The starting design is a 113-residue nanobody set against a polymerase nucleotidyl transferase domain-containing protein from Acetobacteraceae. Every structure here is a model, and designs are judged by computed interface scores, not by measured affinities.

Target sequence: MQTSVSHLLSAVALEKLPALCRAHRVRRLDVFGSAVTDTFDDVRSDIDLLVDFEDLPLAGQADLYFGLHDALRALFGRNVDLLTERSIENPYLRRSIEATRQPLYASP

Starting nanobody: QVQLVESGGGLVQPGRSLRLSCAASGYTSNFAYMAWYRQAPGKQRELVASILVGFPPVYADSVKGRFTISRDNGKNTVYLQMNSLKPEDTAVYYCNVGVGAYWGQGTQVTVSS

Co-folded model of the target and the binder:
Amino acid sequence: MQTSVSHLLSAVALEKLPALCRAHRVRRLDVFGSAVTDTFDDVRSDIDLLVDFEDLPLAGQADLYFGLHDALRALFGRNVDLLTERSIENPYLRRSIEATRQPLYASP
Amino acid sequence: QVQLVESGGGLVQPGRSLRLSCAASGYTSNFAYMAWYRQAPGKQRELVASILVGFPPVYADSVKGRFTISRDNGKNTVYLQMNSLKPEDTAVYYCNVGVGAYWGQGTQVTVSS
């Protein structure tokens, strides 16, 4: 109850993001949605993230996705809506995401 | 490709102010994360201040109340306003966009009487 969002998103926590992304074979991770559009409640809102994984065989991709999702929830201390490019089937949703996406992490 | 250019460093007396700028080019959308780090001689690079979209800025304890990070969304530019400078603030200051992804060349800040 005394924990705030600012404590959960400390500079130390975000410094762990590159190693976390490398461990899960992430090529790029973007923020989109309400965090970008000024409708975001930094206390209560879920964080919307779009992930692009390295090119990998189809086997094992589900384990990487779920492992990454759990790790991101722990890192941010809140719910994360984690999407992949392939999971976006609605063209209107895709246009909305493209309009707001901003890079958070990219592998070198 | 993304290129970062820092400016605004220099030699100043204690108690004075400087404003650093970092302009990102080679990318058309804003970055979700922008930050300033610094490295003094013989020390490891440390976070000074950061902005993550949707969240309040984060500051190192040593600079809280003296430094202010800001960004211009229309210019893909991040700023660091440094007030009440101390000799302990002497370091090379680096701009970072994307968590650990892209770094500038650094700009020297020297605070000396």
């Amino acid at each position: 109850m005394q924990t705030s969002v600012s404590h959960l998103l400390s500079a130390v926590a975000l410094e762990k993001l590159p190693a976390l992304c490398r461990a899960h074979r992430v090529r790029r991770l973007d923020v989109f949605g309400s965090a970008v559009t000024d409708t975001f409640d930094d206390v209560r809102s879920d964080i919307d993230l779009l992930v692009d994984f390295e090119d990998l065989p189809l086997a094992g991709q589900a384990d990487l996705y779920f492992g990454l999702h759990d790790a991101l929830r722990a890192l941010f201390g809140r719910n994360v809506d984690l999407l992949t490019e392939r999971s976006i089937e609605n063209p209107y949703l895709r246009r909305s995401i493209e309009a707001t996406r901003q890079p958070l992490y990219a592998s070198p | 490709q993304v290129q970062l250019v820092e400016s605004g460093g220099g030699l100043v007396q204690p108690g004075r102010s400087l404003r650093l700028s970092c302009a990102a080019s080679g990318y058309t959308s804003n970055f979700a994360y922008m930050a300033w780090y610094r490295q003094a001689p013989g020390k490891q690079r440390e976070l000074v201040a950061s902005i993550l979209v949707g969240f309040p800025p984060v500051y190192a304890d040593s600079v809280k109340g003296r430094f202010t990070i800001s960004r211009d969304n229309g210019k893909n530019t991040v700023y660091l306003q440094m007030n009440s400078l101390k000799p302990e603030d002497t370091a090379v200051y680096y701009c970072n966009v994307g968590v650990g992804a892209y770094w500038g060349q650094g700009t020297q800040v020297t605070v000396s009487s």

Numbering runs sequentially along each chain, without an antibody scheme. In CDR1, Y27 hydrogen-bonds to target R28, while Y27, N30, F31 and A32 lie along the target strand at Q102 to L104. A32 also touches target V31 and pairs its backbone with target P103. Nanobody Y33 and framework L47 meet the target's helical L14 and A11, respectively.

In CDR2, V53 rests against target V31 and V36, and F55 nestles among target V5, L9, F40, D42, I47 and R78. In CDR3, V99 covers target L17, P18 and L104 and shares a backbone hydrogen bond with L104. Each round makes one or two swaps in the working design, the best nanobody so far, and is compared with it.

Round 1 combines F31L in CDR1 with G54L in CDR2, and predicted affinity decreases sharply. F31 had rested on target P103, and G54 had grazed target A35, F40 and D42. The variant cannot be placed reliably. Losing a ring against proline could hurt, as could crowding a glycine site, but the two effects cannot be separated.

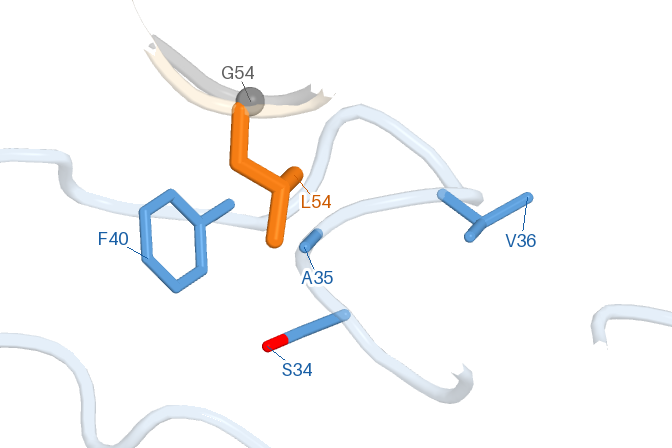
G54L near target A35, V36 and F40, with the variant laid onto the earlier pose; close-ups show the old side chain in gray, the new in orange and target residues in blue. Throughout, dashed lines are the polar contacts of just the one model drawn; the discussion ignores those that don't recur across predictions.

Round 2 pairs Y33D in CDR1 with V53Q in CDR2. The result is far inferior by the score, and its position on the target is uncertain. Y33 had covered target L14, and V53 target V31 and V36. Both swaps bring polar groups to greasy surfaces, where shedding water is costly, though either could be responsible.

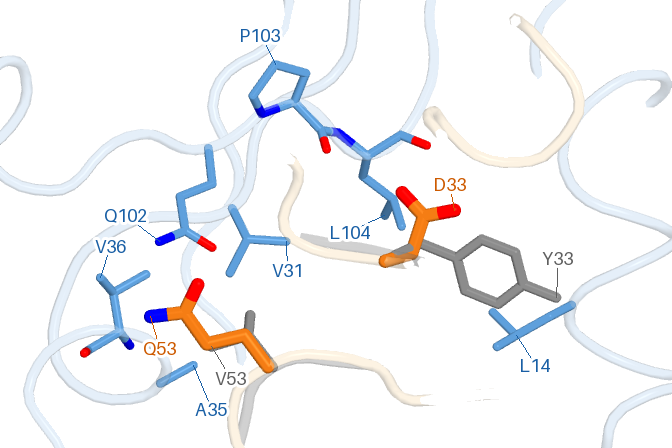
Y33D and V53Q, laid onto the earlier pose, with target L14, V31, V36 and nearby residues.

Round 3 makes V58Y in CDR2, and this variant outperforms the starting design in silico. Valine only brushed target L9 and A11, whereas tyrosine settles against A11. Its broad ring probably covers helix surface that alanine's small side chain leaves open. Nanobody Y37 also gains a hydrogen bond to target E15. V58Y enters the working design.

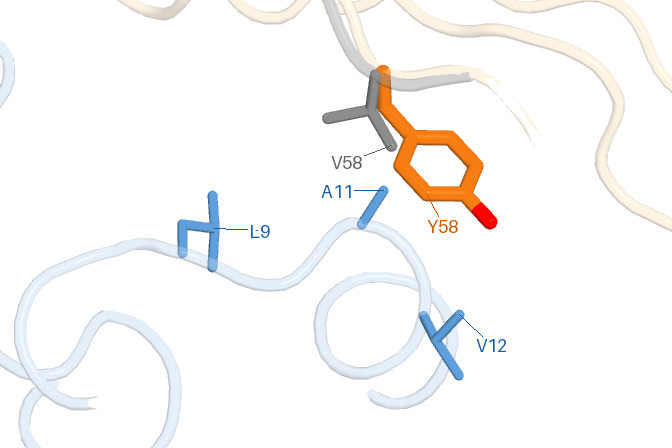
V58Y beside target L9, A11 and V12.

In round 4, V99W in CDR3 is predicted to bind much more weakly. Valine had fitted against target L14, L17, P18 and L104 while bonding to the L104 backbone. With tryptophan, no dependable binding mode emerges. The patch is hydrophobic, but a large rigid ring may be hard to fit so close to paired backbones.

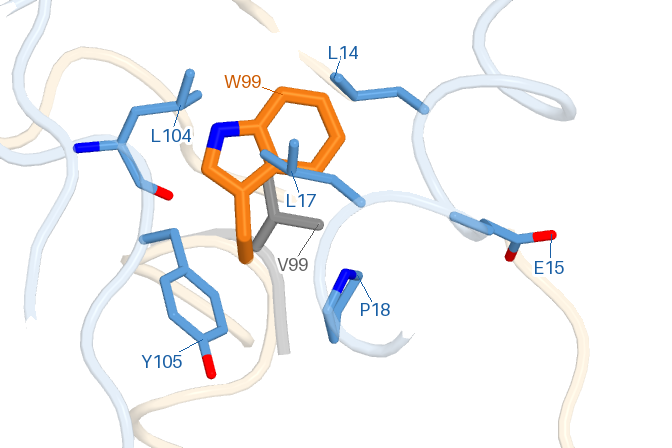
V99W, laid onto the earlier pose, among target L14, L17, P18 and L104.

Round 5 tries Y58N, which underperforms badly in silico. Tyrosine had lain against target A11, and the asparagine variant finds no convincing placement. A short polar amide probably cannot replace the ring's flat covering surface, so Y58 stays.

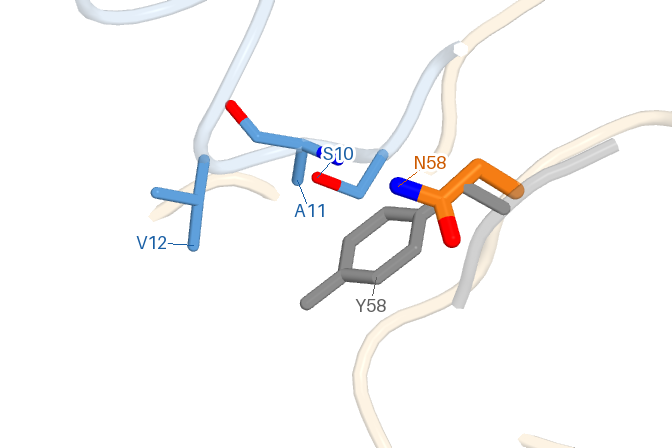
Y58N next to target S10, A11 and V12.

With N30Y in CDR1, round 6 brings a steep decrease in predicted affinity. Asparagine had sat against target Q102, and the model now leaves the complex unsettled. This spot beside the strand may suit a small neutral amide more closely than its modest contact suggests.

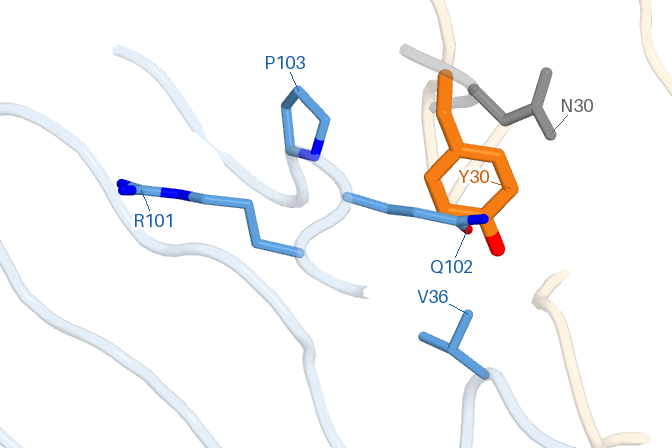
N30Y, laid onto the earlier pose, near target R101, Q102 and P103.

Round 7 tests V99M, and the variant is far inferior by the score. Methionine keeps valine's contacts with target L14, L17, P18 and L104 and adds Y105, but the backbone hydrogen bond to L104 disappears. Together with tryptophan, this suggests that compact, strand-favoring valine supports a backbone arrangement that longer side chains disturb. Touching more of the target does not ensure a better design.

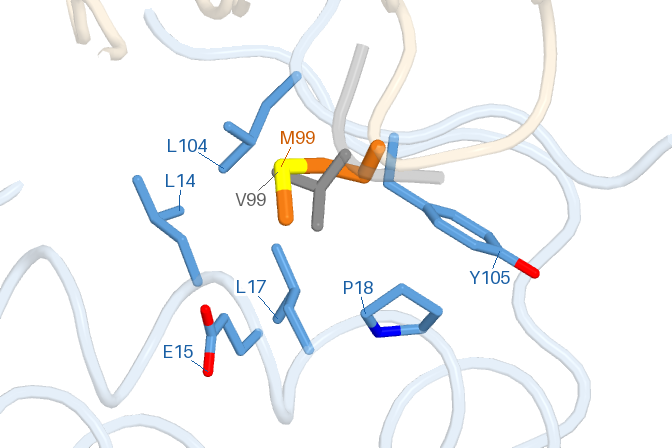
V99M with target L14, L17, P18, L104 and Y105.

Round 8 introduces L52W in CDR2. The nanobody is predicted to bind far more weakly. Leucine had only skimmed target L9, L14, F76 and L104, and the tryptophan variant has no trustworthy pose. Light contact need not mean spare room: the space between these hydrophobic residues may be too narrow for an indole ring.

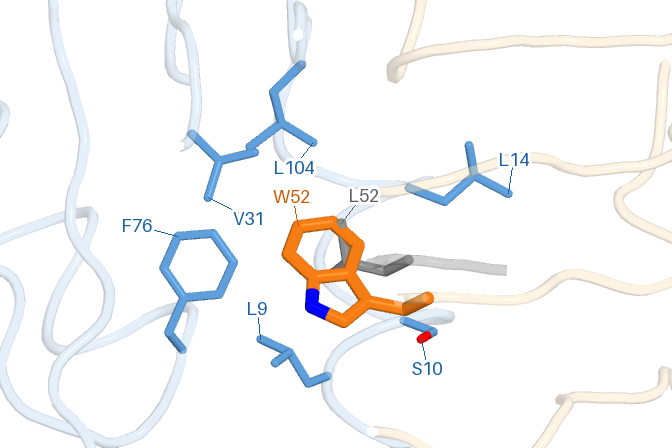
L52W among target L9, L14, F76 and L104.

Round 9 joins F55W in CDR2 to V99W, and the pair underperforms by a wide margin in silico. F55 had lodged against target F40, I47 and R78, and V99 against the patch around target L17 and L104. Neither site can be modelled with confidence afterward. Since V99W alone already causes a large drop, this says little about F55W.

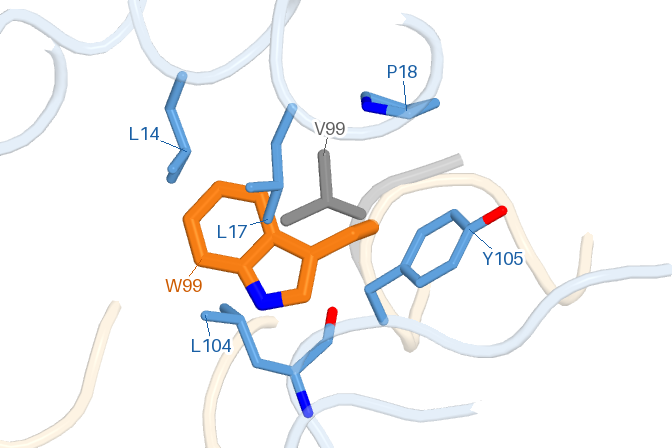
V99W, laid onto the earlier pose, facing target L17, P18, L104 and Y105.

Round 10 swaps A101N in CDR3, and predicted affinity falls heavily. Alanine had made only glancing contact with target A106, yet the variant lacks a reliable placement. So faint a contact does not explain the loss; an effect on the loop's own shape is one possibility.

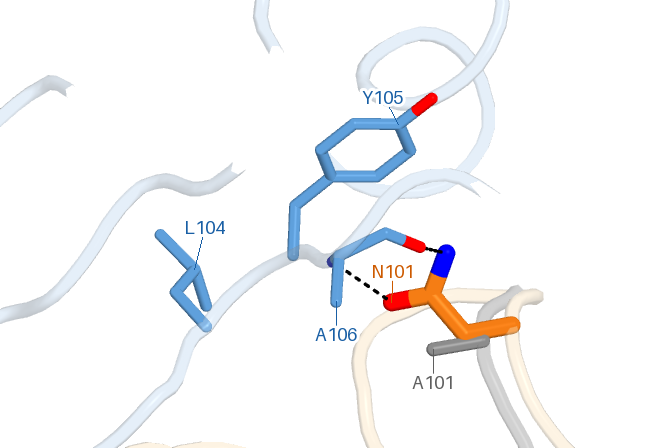
A101N beside target L104, Y105 and A106.

In round 11, G98L in CDR3 is predicted to bind more tightly. Glycine hardly reached target L104, while leucine presses against both P103 and L104. A medium-sized aliphatic side chain plausibly buries more of this nonpolar surface and makes the loop less flexible. Elsewhere, nanobody Y33 gains target L104, L52 gains target L14 and P56 gains target H7, although framework L47 loses target A11. G98L joins V58Y in the working design.

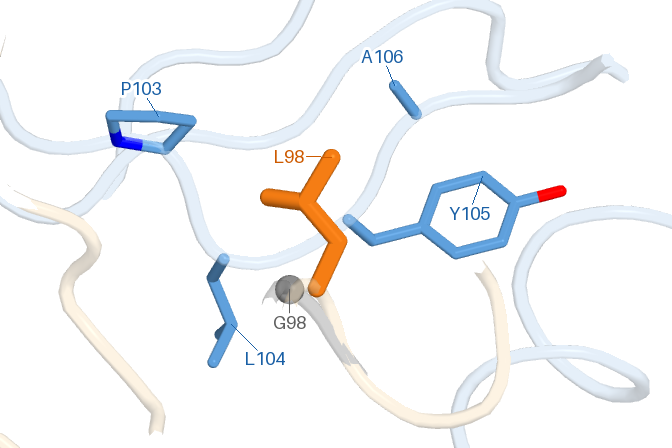
G98L along target P103, L104, Y105 and A106.

Round 12 makes two CDR1 swaps, S29L and Y33I, and the result is superior by the score. S29 had grazed target R101 and P103, and L29 makes no lasting contact. I33 keeps tyrosine's contacts with target L14 and L104 and adds S10.

Nanobody L47 now meets target A11 and L14, and S50 hydrogen-bonds to target S10. The bond from Y37 to target E15 is lost, as is the contact of L52 with target L14. The smaller isoleucine may let the helix sit closer, but neither swap is tested alone, so the credit is shared. Both are carried forward.

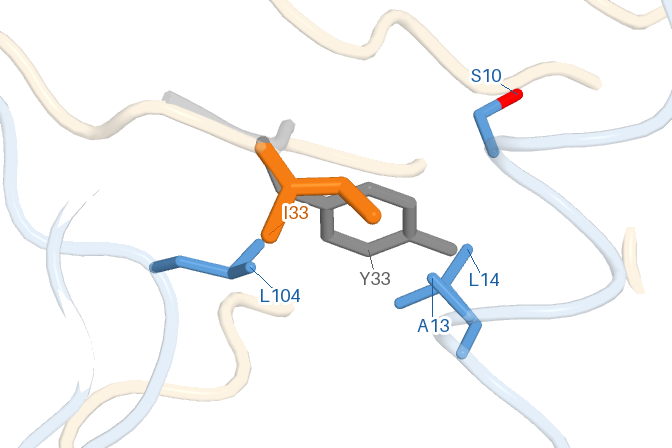
Y33I with target S10, A13, L14 and L104.

Round 13 makes N30D, and predicted affinity decreases greatly. The asparagine had met target Q102, and the model cannot settle on a pose with aspartate. The two are nearly the same size, but aspartate adds a charge and lacks the amide's hydrogen-bond donor. Taken with N30Y, this suggests that both size and chemistry matter here.

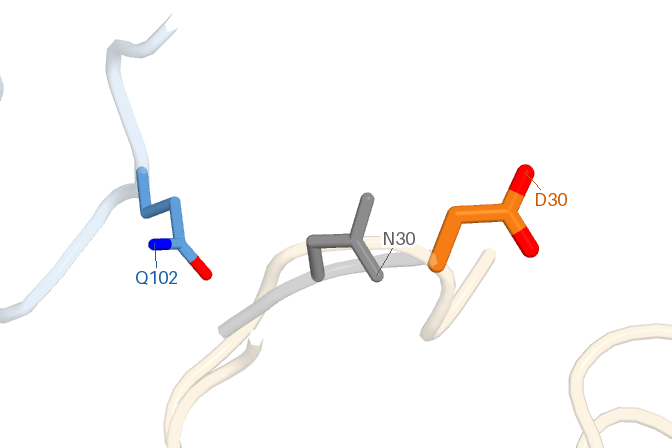
N30D next to target Q102.

Round 14 tries V53Y, which is far inferior by the score. Valine had touched target V31 and V36. Tyrosine keeps only V36 and gains a hydrogen bond to target Q102 that involves backbone, and the whole nanobody shifts. Its I33 gains contact with target L9 and a backbone pairing with target P103, while S50 bonds to the target L9 backbone.

Meanwhile, nanobody N30 and A32 lose their hold on target Q102, and A32 leaves target V31. The ring seems to displace CDR1 from a fit that small, nonpolar valine allows, and the new hydrogen bonds do not compensate.

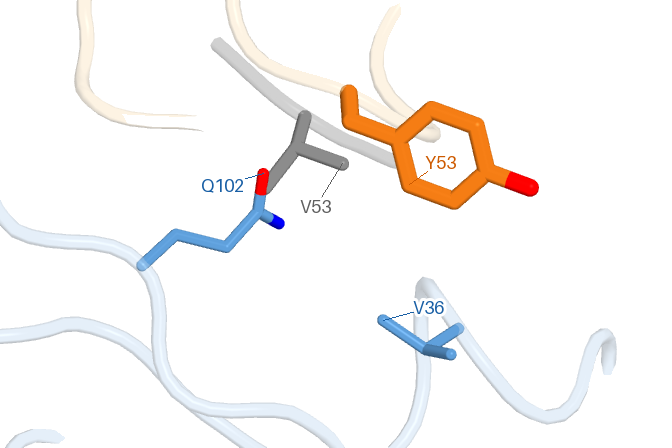
V53Y with target V36 and Q102, the old binder laid onto the new pose.

In round 15, Y58I underperforms severely in silico. In the current working design, tyrosine spans target L8 and A11; with isoleucine, the placement becomes doubtful. Valine, asparagine and isoleucine have each fared worse than tyrosine, which points to the ring's reach and flat shape rather than hydrophobicity alone.

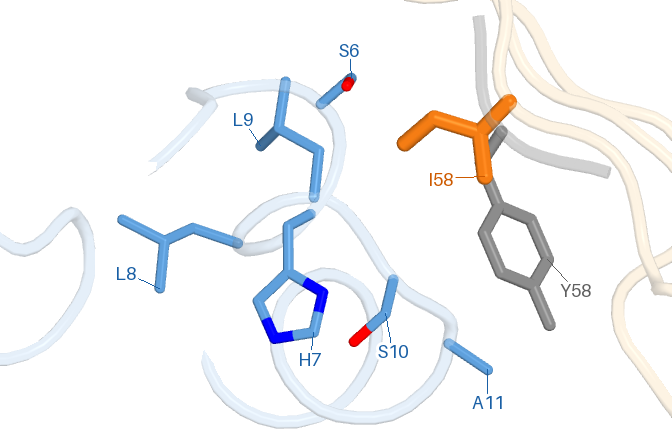
Y58I along the target stretch from S6 to A11.

Round 16 introduces P57N in CDR2, and the variant is predicted to bind much more weakly. Proline had only brushed target H7, yet no credible complex is modelled without it. The contact explains little. Proline's rigid backbone may instead hold its neighbors F55, P56 and Y58 in position.

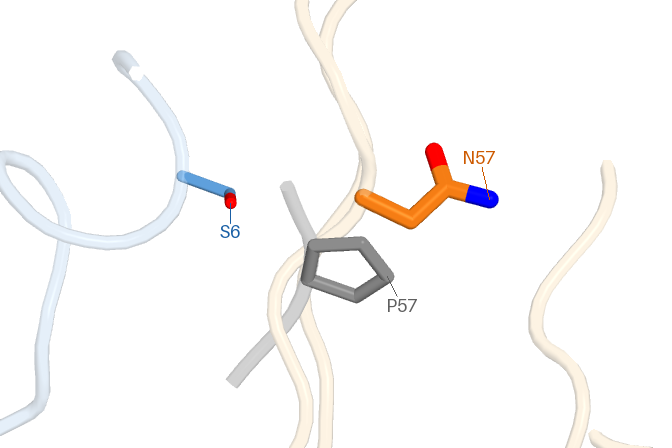
P57N near target S6.

Round 17 tests L98Y, and predicted affinity drops sharply. By now L98 sits against target L14, L17, P18 and L104, the patch that nanobody V99 occupied earlier. The tyrosine variant cannot be positioned reliably. With glycine offering little and tyrosine probably too bulky or too polar at its tip, leucine appears the best match of those tried.

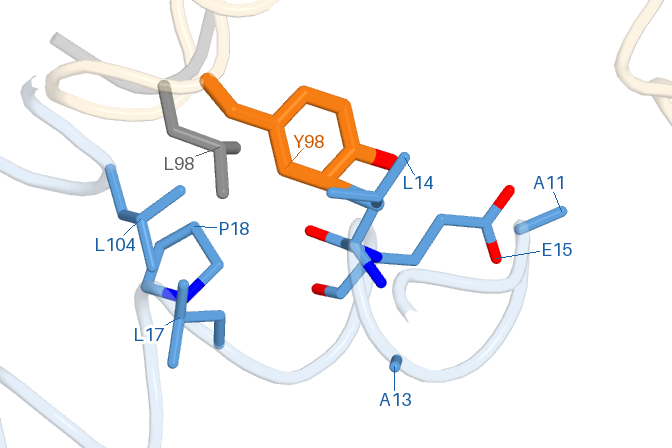
L98Y among target L14, L17, P18 and L104.

The best design overall comes from round 12 and carries S29L, Y33I, V58Y and G98L. It is far superior to the start by the score, and its interface is predicted with confidence.

Final nanobody: QVQLVESGGGLVQPGRSLRLSCAASGYTLNFAIMAWYRQAPGKQRELVASILVGFPPYYADSVKGRFTISRDNGKNTVYLQMNSLKPEDTAVYYCNVLVGAYWGQGTQVTVSS

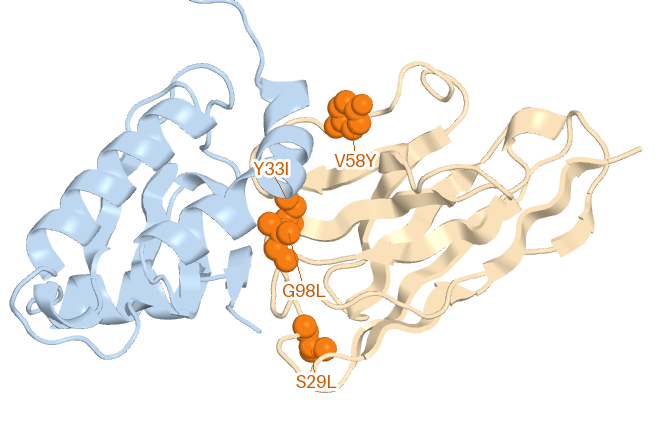
The whole final complex, with the target in pale blue, the binder in pale orange and the side chains that differ from the start as orange spheres.

The predictions favor well-fitted aliphatic side chains over the target's hydrophobic face. Nanobody L98 covers target L14, L17, P18 and L104, with I33, L47 and L52 extending the contact toward target L9 to A11. Along that helical stretch, they favor an aromatic ring at nanobody position 58, over target L8 and A11, and the modelled interface includes hydrogen bonds from S50 to target S10. Compact V53 suits target V31 and V36. F55 stays among target F40, I47 and R78, although its replacement is never tested alone.

The target's strand from Q102 to A106 appears to want close backbone pairing, supplied by nanobody A32 at P103 and G100 at A106. Beside these, the predictions favor neutral N30 against target Q102 and keeping V99, which now touches target P103 and Y105. They disfavor large rings at nanobody positions 30, 52, 53, 98 and 99, methionine at 99, a negative charge at 30, and asparagine in place of P57, Y58 or A101. Residues that scarcely meet the target may still shape the loops that do.